# An antibody Fv against Gll1643

The target is Gll1643, a bacterial protein. Its site is a largely helical surface that includes a short connecting loop.

Target sequence: MKKKKSSILEAVHKTARGLYEAEAIDQLTMRKFDVLCLPPVPELAPEQIKSIRETARMSQAVFAATLNTSTSTIQKWEVGQKKPSGPALKLLHLVKDRGVEILA

Starting Fv: VH: QVQLQQWGAGLLKPSETLSLTCAVYGGSLKGLYWSWIRQPPGKGLEWIGEIYDIVNTRYNPSLKSRVTMSVDTSKNQFSLKVSSVTAADTAVYFCARAESVESGMDVWGKGTTVTVSS VL: QSVLTQPPSASGTPGQRVSISCSGSSSNIGISSVWWYQQLPGTAPKLLIFADDKRPSGVPDRFSGSKSGTSASLAISGLRSEDEADYYCAAFDLSLQAVVFGTGTKVTVL

Backbone model:
Amino acid sequence: MKKKKSSILEAVHKTARGLYEAEAIDQLTMRKFDVLCLPPVPELAPEQIKSIRETARMSQAVFAATLNTSTSTIQKWEVGQKKPSGPALKLLHLVKDRGVEILA
Amino acid sequence: QVQLQQWGAGLLKPSETLSLTCAVYGGSLKGLYWSWIRQPPGKGLEWIGEIYDIVNTRYNPSLKSRVTMSVDTSKNQFSLKVSSVTAADTAVYFCARAESVESGMDVWGKGTTVTVSS
Amino acid sequence: QSVLTQPPSASGTPGQRVSISCSGSSSNIGISSVWWYQQLPGTAPKLLIFADDKRPSGVPDRFSGSKSGTSASLAISGLRSEDEADYYCAAFDLSLQAVVFGTGTKVTVL
């Protein structure tokens, strides 16, 4: 049976939208709520990061250059010594979902 | 010890579809590169295409419109089809494995001779 | 039209050093790993060199690879009669999105 659960973030986002439309908050503030209410970006296992890179047919050095990071960082991600976070994690998901071409 | 065994029809008429199969022994198909390469008589090697990690295909642009590769996971096999063959498709066809983008093709089948007659 | 160019032949006497060049471009050798394959008559190719200069297990250290800019080279030192074969360089071309092989070099042992 389907289990439906309204998230607190969905409720906060709807409330913020209503306040924006009533001119109680400005556009910059509304954009902050839009960002805050995004679903969390799932972590990627070392094997998944390697698969993203191999699917793009890139060496670790080329992949690092494409993501504007170091070869050492890619190596550490792929052996599990470091986890991608923030913008790097989002970029990896974009490459996984859309292909490396989106970074051109 | 990964070993590759390949087979398929060796004599075709023009316009037919070439179909080759490569069985993989001693290893899994997942997370690896599985490729087809051909060599016309007296000529060099030509890469036809690859499948990475079961589902990700990439084909030689000069052949892309006529080539399809697929995997049968239940039989641990991958296959090549080349449609609308001509005499130019006469060659020895090899299947091969690579482990990563840098590792190269380290395991090869013995080759299958395909002749396209008149 | 060949993307990777090799000399059509090379030769030497036993014990000599033979080098085979492979000329490519910034879209292949300049950015991608280079492989070298040996093909003995009537057989499938065999991987000799990967990642520009690394040897698989079982490949003698008299085979060596190097890369500079958009060109690569295979050297065979201590040439032996069993080295008489065709040799191919290869690399992935990012522009074509395809593996490209060199034109091939026939090595003859005199």

Numbering runs sequentially along each chain, not by an antibody scheme. The structures are predictions, and every binding outcome is computed from them rather than measured.

At the start, heavy-chain Y33, Y52 and V101 gather around target E54, and heavy-chain E50 forms a salt bridge with target R57. Light-chain F92 also rests on that arginine, while light-chain I31 meets target V62.

## Heavy-chain positions away from the contact surface

The first variant is heavy-chain I54L, in CDR-H2, where the isoleucine has no lasting target contact. As far as predicted binding goes, the change is about neutral. Leucine makes no contact either, which probably explains the indifference.

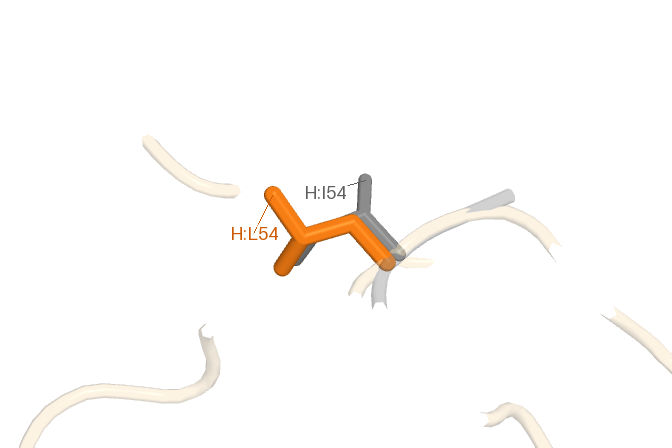
Heavy-chain I54L, with the old side chain gray and the new one orange; target residues, blue in these close-ups, are too distant to appear. Each close-up shows one of several predicted models, with close polar atoms joined by dashes; a bond that most other predictions lack is treated as absent in the text.

Heavy-chain A98G removes a methyl group from a CDR-H3 residue that also sits clear of the target. The change seems to help predicted binding, and it joins the running best. Glycine gains no contact, and heavy-chain E102 eases away from target S59. The contacts don't explain the gain, though glycine may let the loop settle differently.

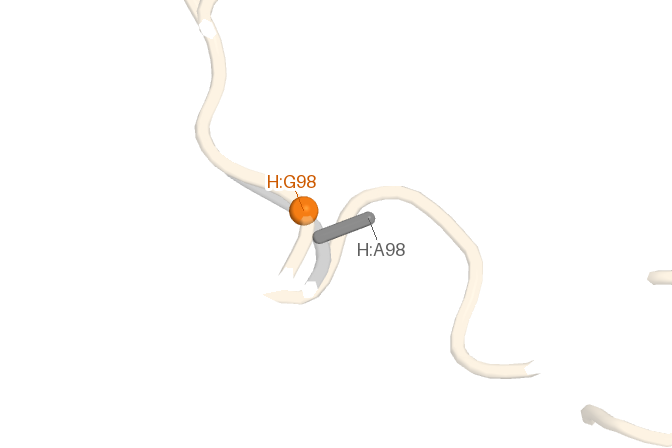
Heavy-chain A98G, with no target residue near enough to draw.

## Around target E54, R57 and V62

The next variant combines heavy-chain R58Q and V101E with light-chain F92Y. All three original residues lie against target R57. The arginine also hydrogen-bonds to the target T55 backbone, while the valine touches target E54 and M58 and makes a backbone hydrogen bond to E54. Computed scoring places the variant far below the running best. No reliable pose emerges, so blame is hard to assign, but a new carboxylate beside target E54 could be repelled.

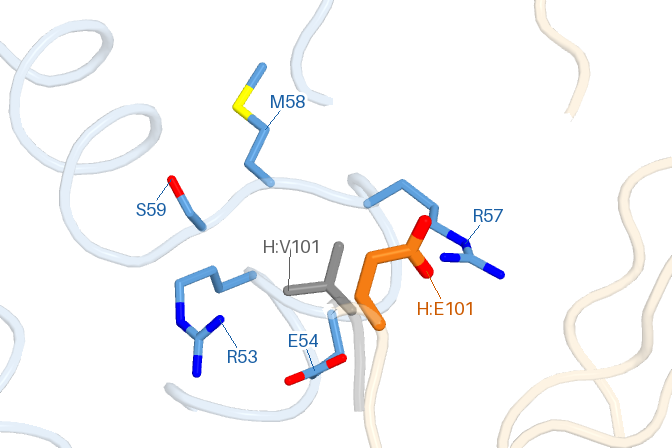
Heavy-chain V101E, laid onto the earlier pose beside target E54, R57 and M58.

Heavy-chain E50S and N56V come with light-chain I31L, altering the salt bridge to target R57 and the contacts with target T55 and V62, respectively. With these present, the binder's hold is expected to loosen sharply. The complex cannot be placed with confidence. I suspect the missing salt bridge, although this variant doesn't isolate it.

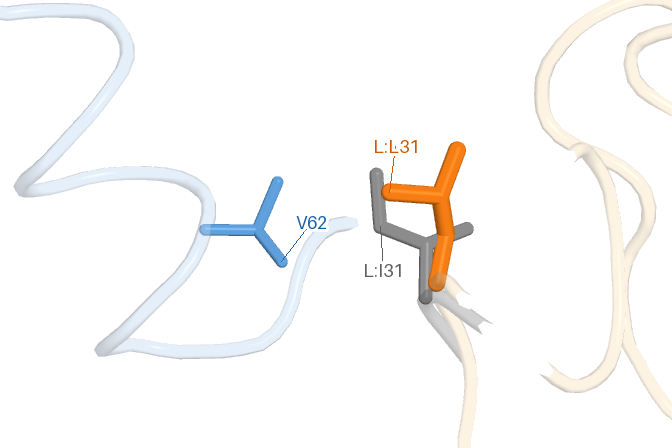
Light-chain I31L, laid onto the earlier pose beside target V62.

Heavy-chain Y33V, Y52F and E102I arrive together. Y33 hydrogen-bonds to target E54 and leans on target R57, Y52 covers target E54 and T55, and E102 grazes target S59. For modelled binding, the combination is strongly detrimental. Its pose is uncertain, but valine has neither the reach nor the hydroxyl of heavy-chain Y33, a plausible part of the cost.

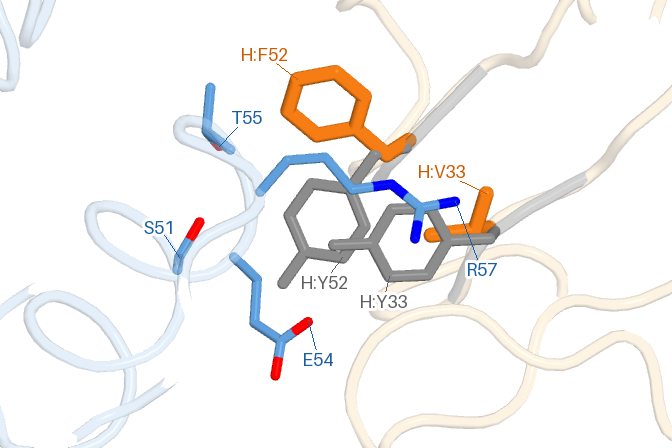
Heavy-chain Y52F and Y33V on the earlier pose, with target S51, E54, T55 and R57.

Heavy-chain G31K is next, with light-chain I31L and Q97N. Of the old residues, only the isoleucine steadily touches the target, at V62. These changes seem to help in the prediction, and all three are carried forward. Leucine keeps that hydrophobic contact, the lysine just reaches target E47, and the asparagine brushes target E101. Polar groups near these acids may contribute, but no single change can take the credit.

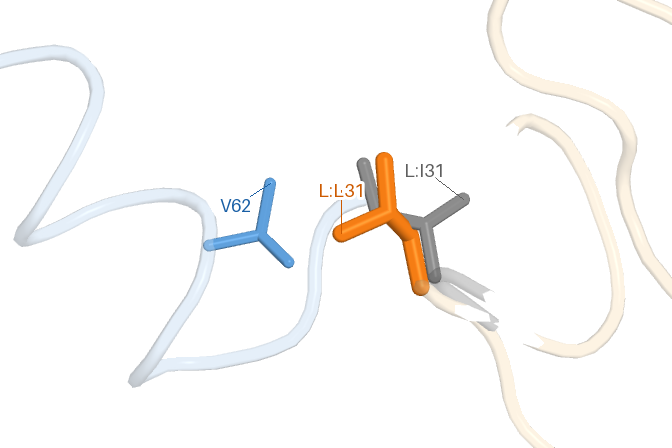
Light-chain I31L beside target V62.

Heavy-chain N56Y and V101R replace the asparagine against target T55 and the valine against target E54, R57 and M58. Predicted scoring puts the pair far below the running best. There is no trustworthy pose to inspect. Both replacements are bulky and might crowd the interface, and the arginine would bring positive charge near target R57.

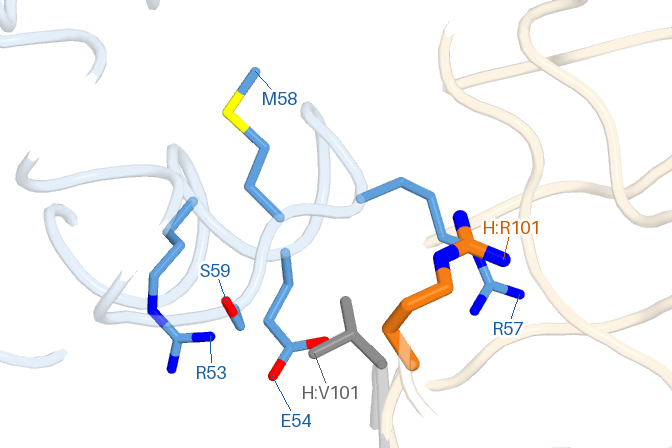
Heavy-chain V101R on the earlier pose, near target R53, E54, R57 and M58.

## CDR-H3, CDR-L1 and the salt bridge

Heavy-chain V101P alone changes that same valine, whose backbone hydrogen-bonds to target E54. With proline there, the modelled hold loosens. The ring still sits against target E54, R57 and M58, but proline has no amide hydrogen and the backbone bond disappears, a likely cost. Heavy-chain Y52 takes over a hydrogen bond to target E54 from heavy-chain Y33, and light-chain L31 slips off target V62.

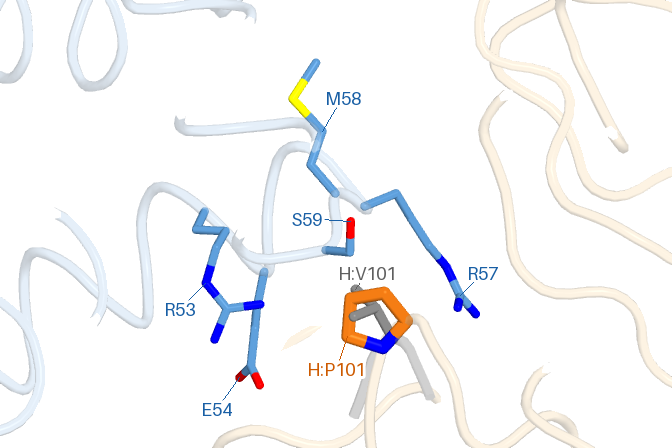
Heavy-chain V101P among target E54, R57 and M58.

Light-chain S32N enlarges a CDR-L1 residue with no steady target partner. As far as predicted binding goes, it is detrimental. Asparagine only skims target V62, while light-chain L31 loses its packing there, apparently trading a good hydrophobic contact for a marginal one.

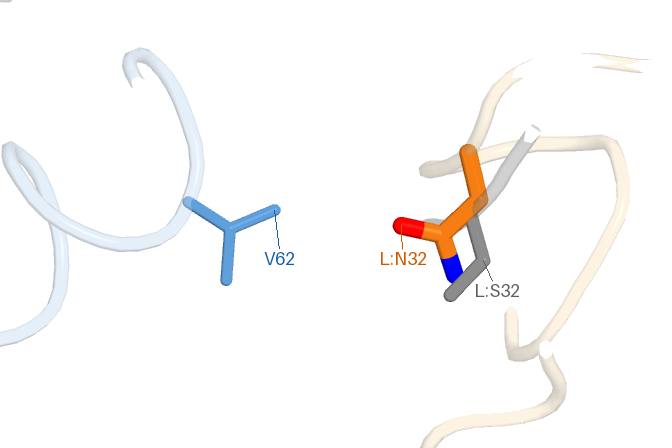
Light-chain S32N beside target V62.

Heavy-chain E50Q and E102N neutralize two acids, the first paired with target R57 and the second near the like charge of target E54. The changes seem to hurt predicted binding badly, and no dependable pose results. Both variants lacking heavy-chain E50 have fared this way, which implicates the salt bridge, though each carries other changes.

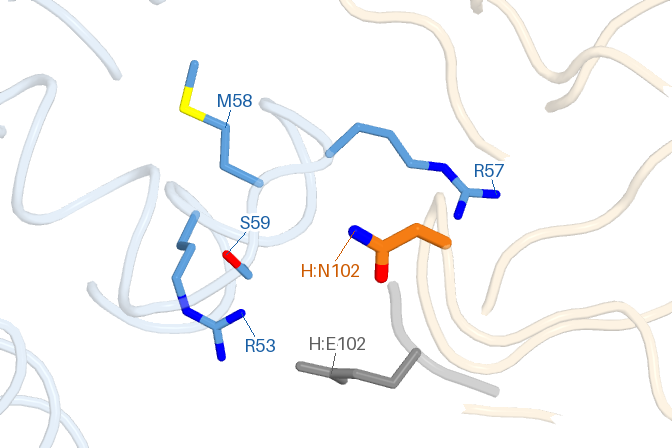
Heavy-chain E102N on the earlier pose, with target R53, R57, M58 and S59.

Heavy-chain E99K and V101P are combined with light-chain S32N. Only the valine has steady contacts beforehand, with target E54, R57 and M58. Computed scoring places the variant roughly level with the running best, which stays. The proline and asparagine behave as they do separately, and heavy-chain E50 now also packs against target R57. Since each of those two changes hurts alone, the lysine may compensate indirectly, but it has no steady target contact.

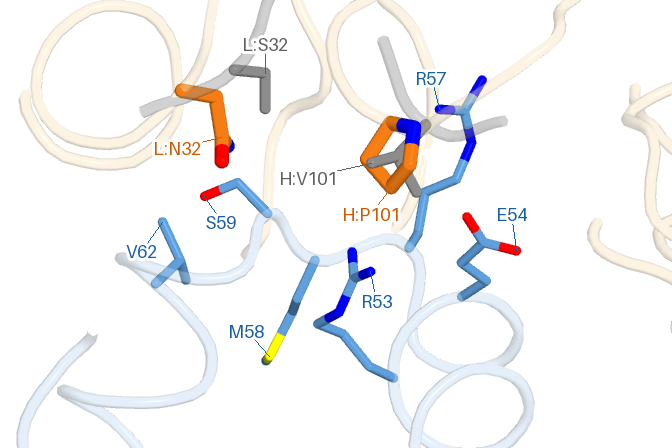
Heavy-chain V101P and light-chain S32N, with target E54, R57, M58 and V62.

Heavy-chain V101A trims the side chain lying against target E54, R57 and M58. With alanine present, the hold is predicted to loosen greatly. It keeps the backbone bond to target E54 and adds one to R57, but no longer packs against E54. A methyl group may fill this space too poorly, although the contacts hardly explain so large a drop.

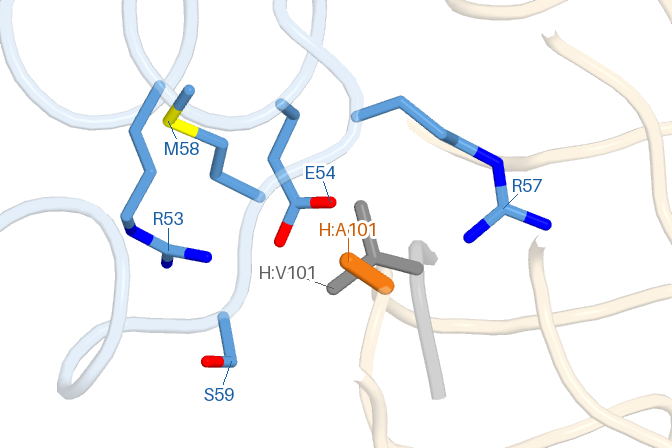
Heavy-chain V101A among target E54, R57 and M58.

## The rim of the interface

Heavy-chain I54L returns on the current background, where the isoleucine still lacks a target partner. For computed binding, it is again about neutral and is not kept. Leucine likewise stays out of contact.

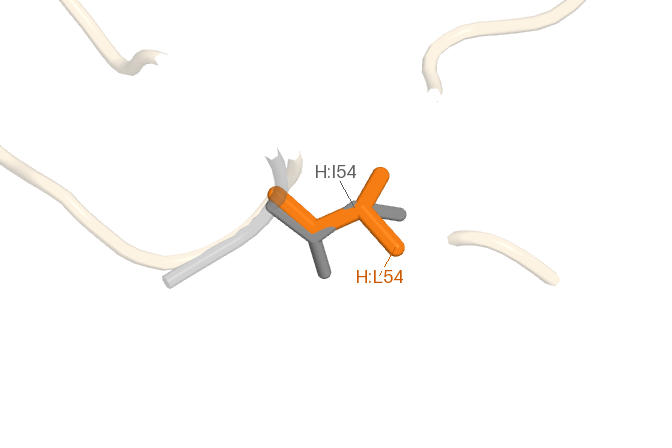
Heavy-chain I54L, with no target residue within drawing range.

Heavy-chain S100N changes a CDR-H3 serine that lightly touches target E54 and R57. The change seems to do little in the prediction, so serine stays. Asparagine makes the same glancing contacts, suggesting that neither side chain contributes much.

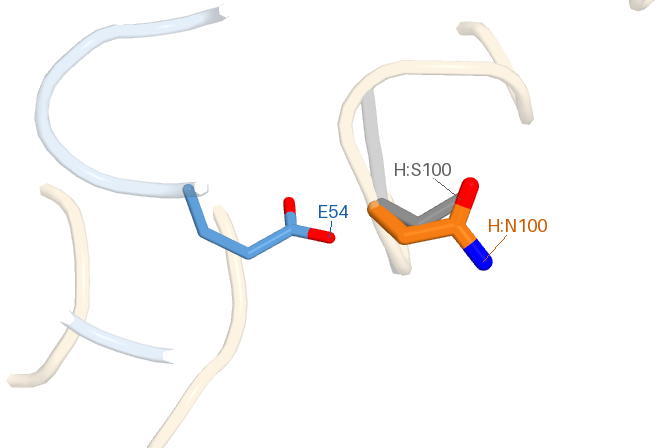
Heavy-chain S100N beside target E54.

Light-chain L31Q makes the side chain against target V62 polar. Predicted scoring puts it about level with the running best, and leucine is retained. Glutamine merely brushes target S59 and V62, so close packing here seems dispensable, and its loss may not fully explain the cost of light-chain S32N.

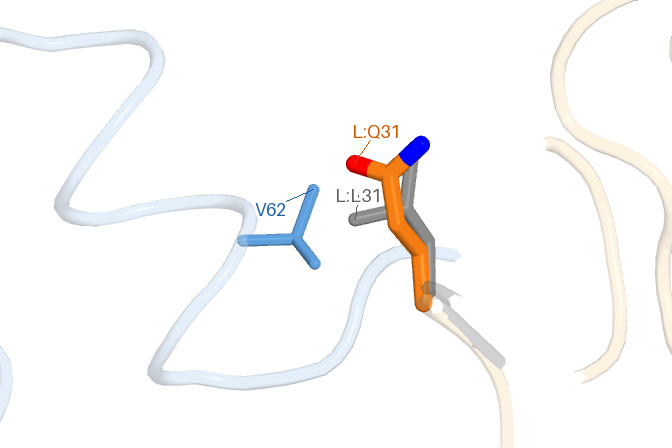
Light-chain L31Q beside target V62.

## CDR-H3 and CDR-L3 at target R57

Heavy-chain V101P is paired with light-chain F92S. Both old residues touch target R57, and the valine also engages target E54 and M58. Provided both changes are present, the hold is predicted to tighten, and the pair is kept. Proline rests on target R57 and M58, while serine scarcely reaches R57. Heavy-chain R58 leaves that like-charged arginine for target A56, and heavy-chain Y52 again takes over a hydrogen bond to target E54.

Proline alone hurts on this background, so the serine makes the difference in its company, perhaps by allowing a shift that separates the two arginines. Light-chain F92S is untested alone.

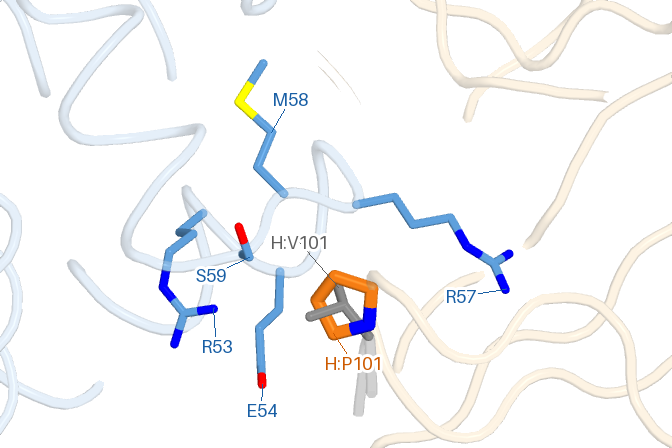
Heavy-chain V101P, with target R53, E54, R57, M58 and S59.

## The interface as a whole

That variant is the overall best, carrying heavy-chain G31K, A98G and V101P and light-chain I31L, F92S and Q97N. Its predicted binding is far better than the starting design's, with moderate confidence in the modelled interface.

Final Fv: VH: QVQLQQWGAGLLKPSETLSLTCAVYGGSLKKLYWSWIRQPPGKGLEWIGEIYDIVNTRYNPSLKSRVTMSVDTSKNQFSLKVSSVTAADTAVYFCARGESPESGMDVWGKGTTVTVSS VL: QSVLTQPPSASGTPGQRVSISCSGSSSNIGLSSVWWYQQLPGTAPKLLIFADDKRPSGVPDRFSGSKSGTSASLAISGLRSEDEADYYCAASDLSLNAVVFGTGTKVTVL

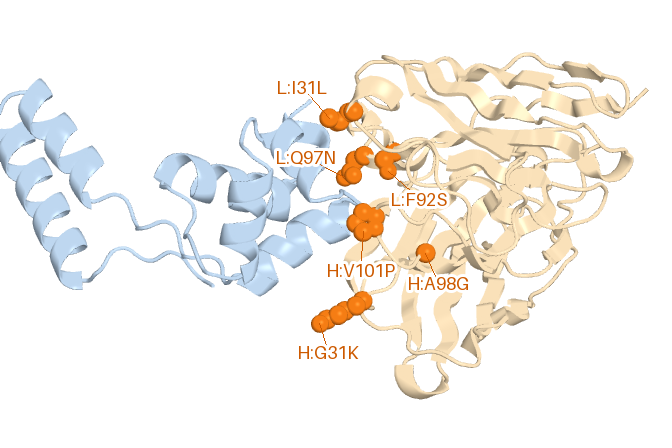
The final complex, with the target pale blue, the binder pale orange and side chains that differ from the start as orange spheres.

The predictions favor a binder centered on target E54 through M58. They point to an acid at heavy-chain 50 for target R57 and tyrosines at heavy-chain 33 and 52 around target E54, though that evidence comes from combined changes. Heavy-chain 101 wants a compact nonpolar residue, either valine or proline accompanied by light-chain S92, and glycine is preferred to alanine at heavy-chain 98.

At the edge, light-chain 31 accepts leucine or glutamine near target V62. In the final model, light-chain L94 lies against target T66, V100 and A104, and light-chain N97 hydrogen-bonds to target E101. The predictions argue against alanine at heavy-chain 101 and against heavy-chain V101P or light-chain S32N alone. Less directly, they also disfavor a charge at heavy-chain 101 or the loss of one at heavy-chain 50.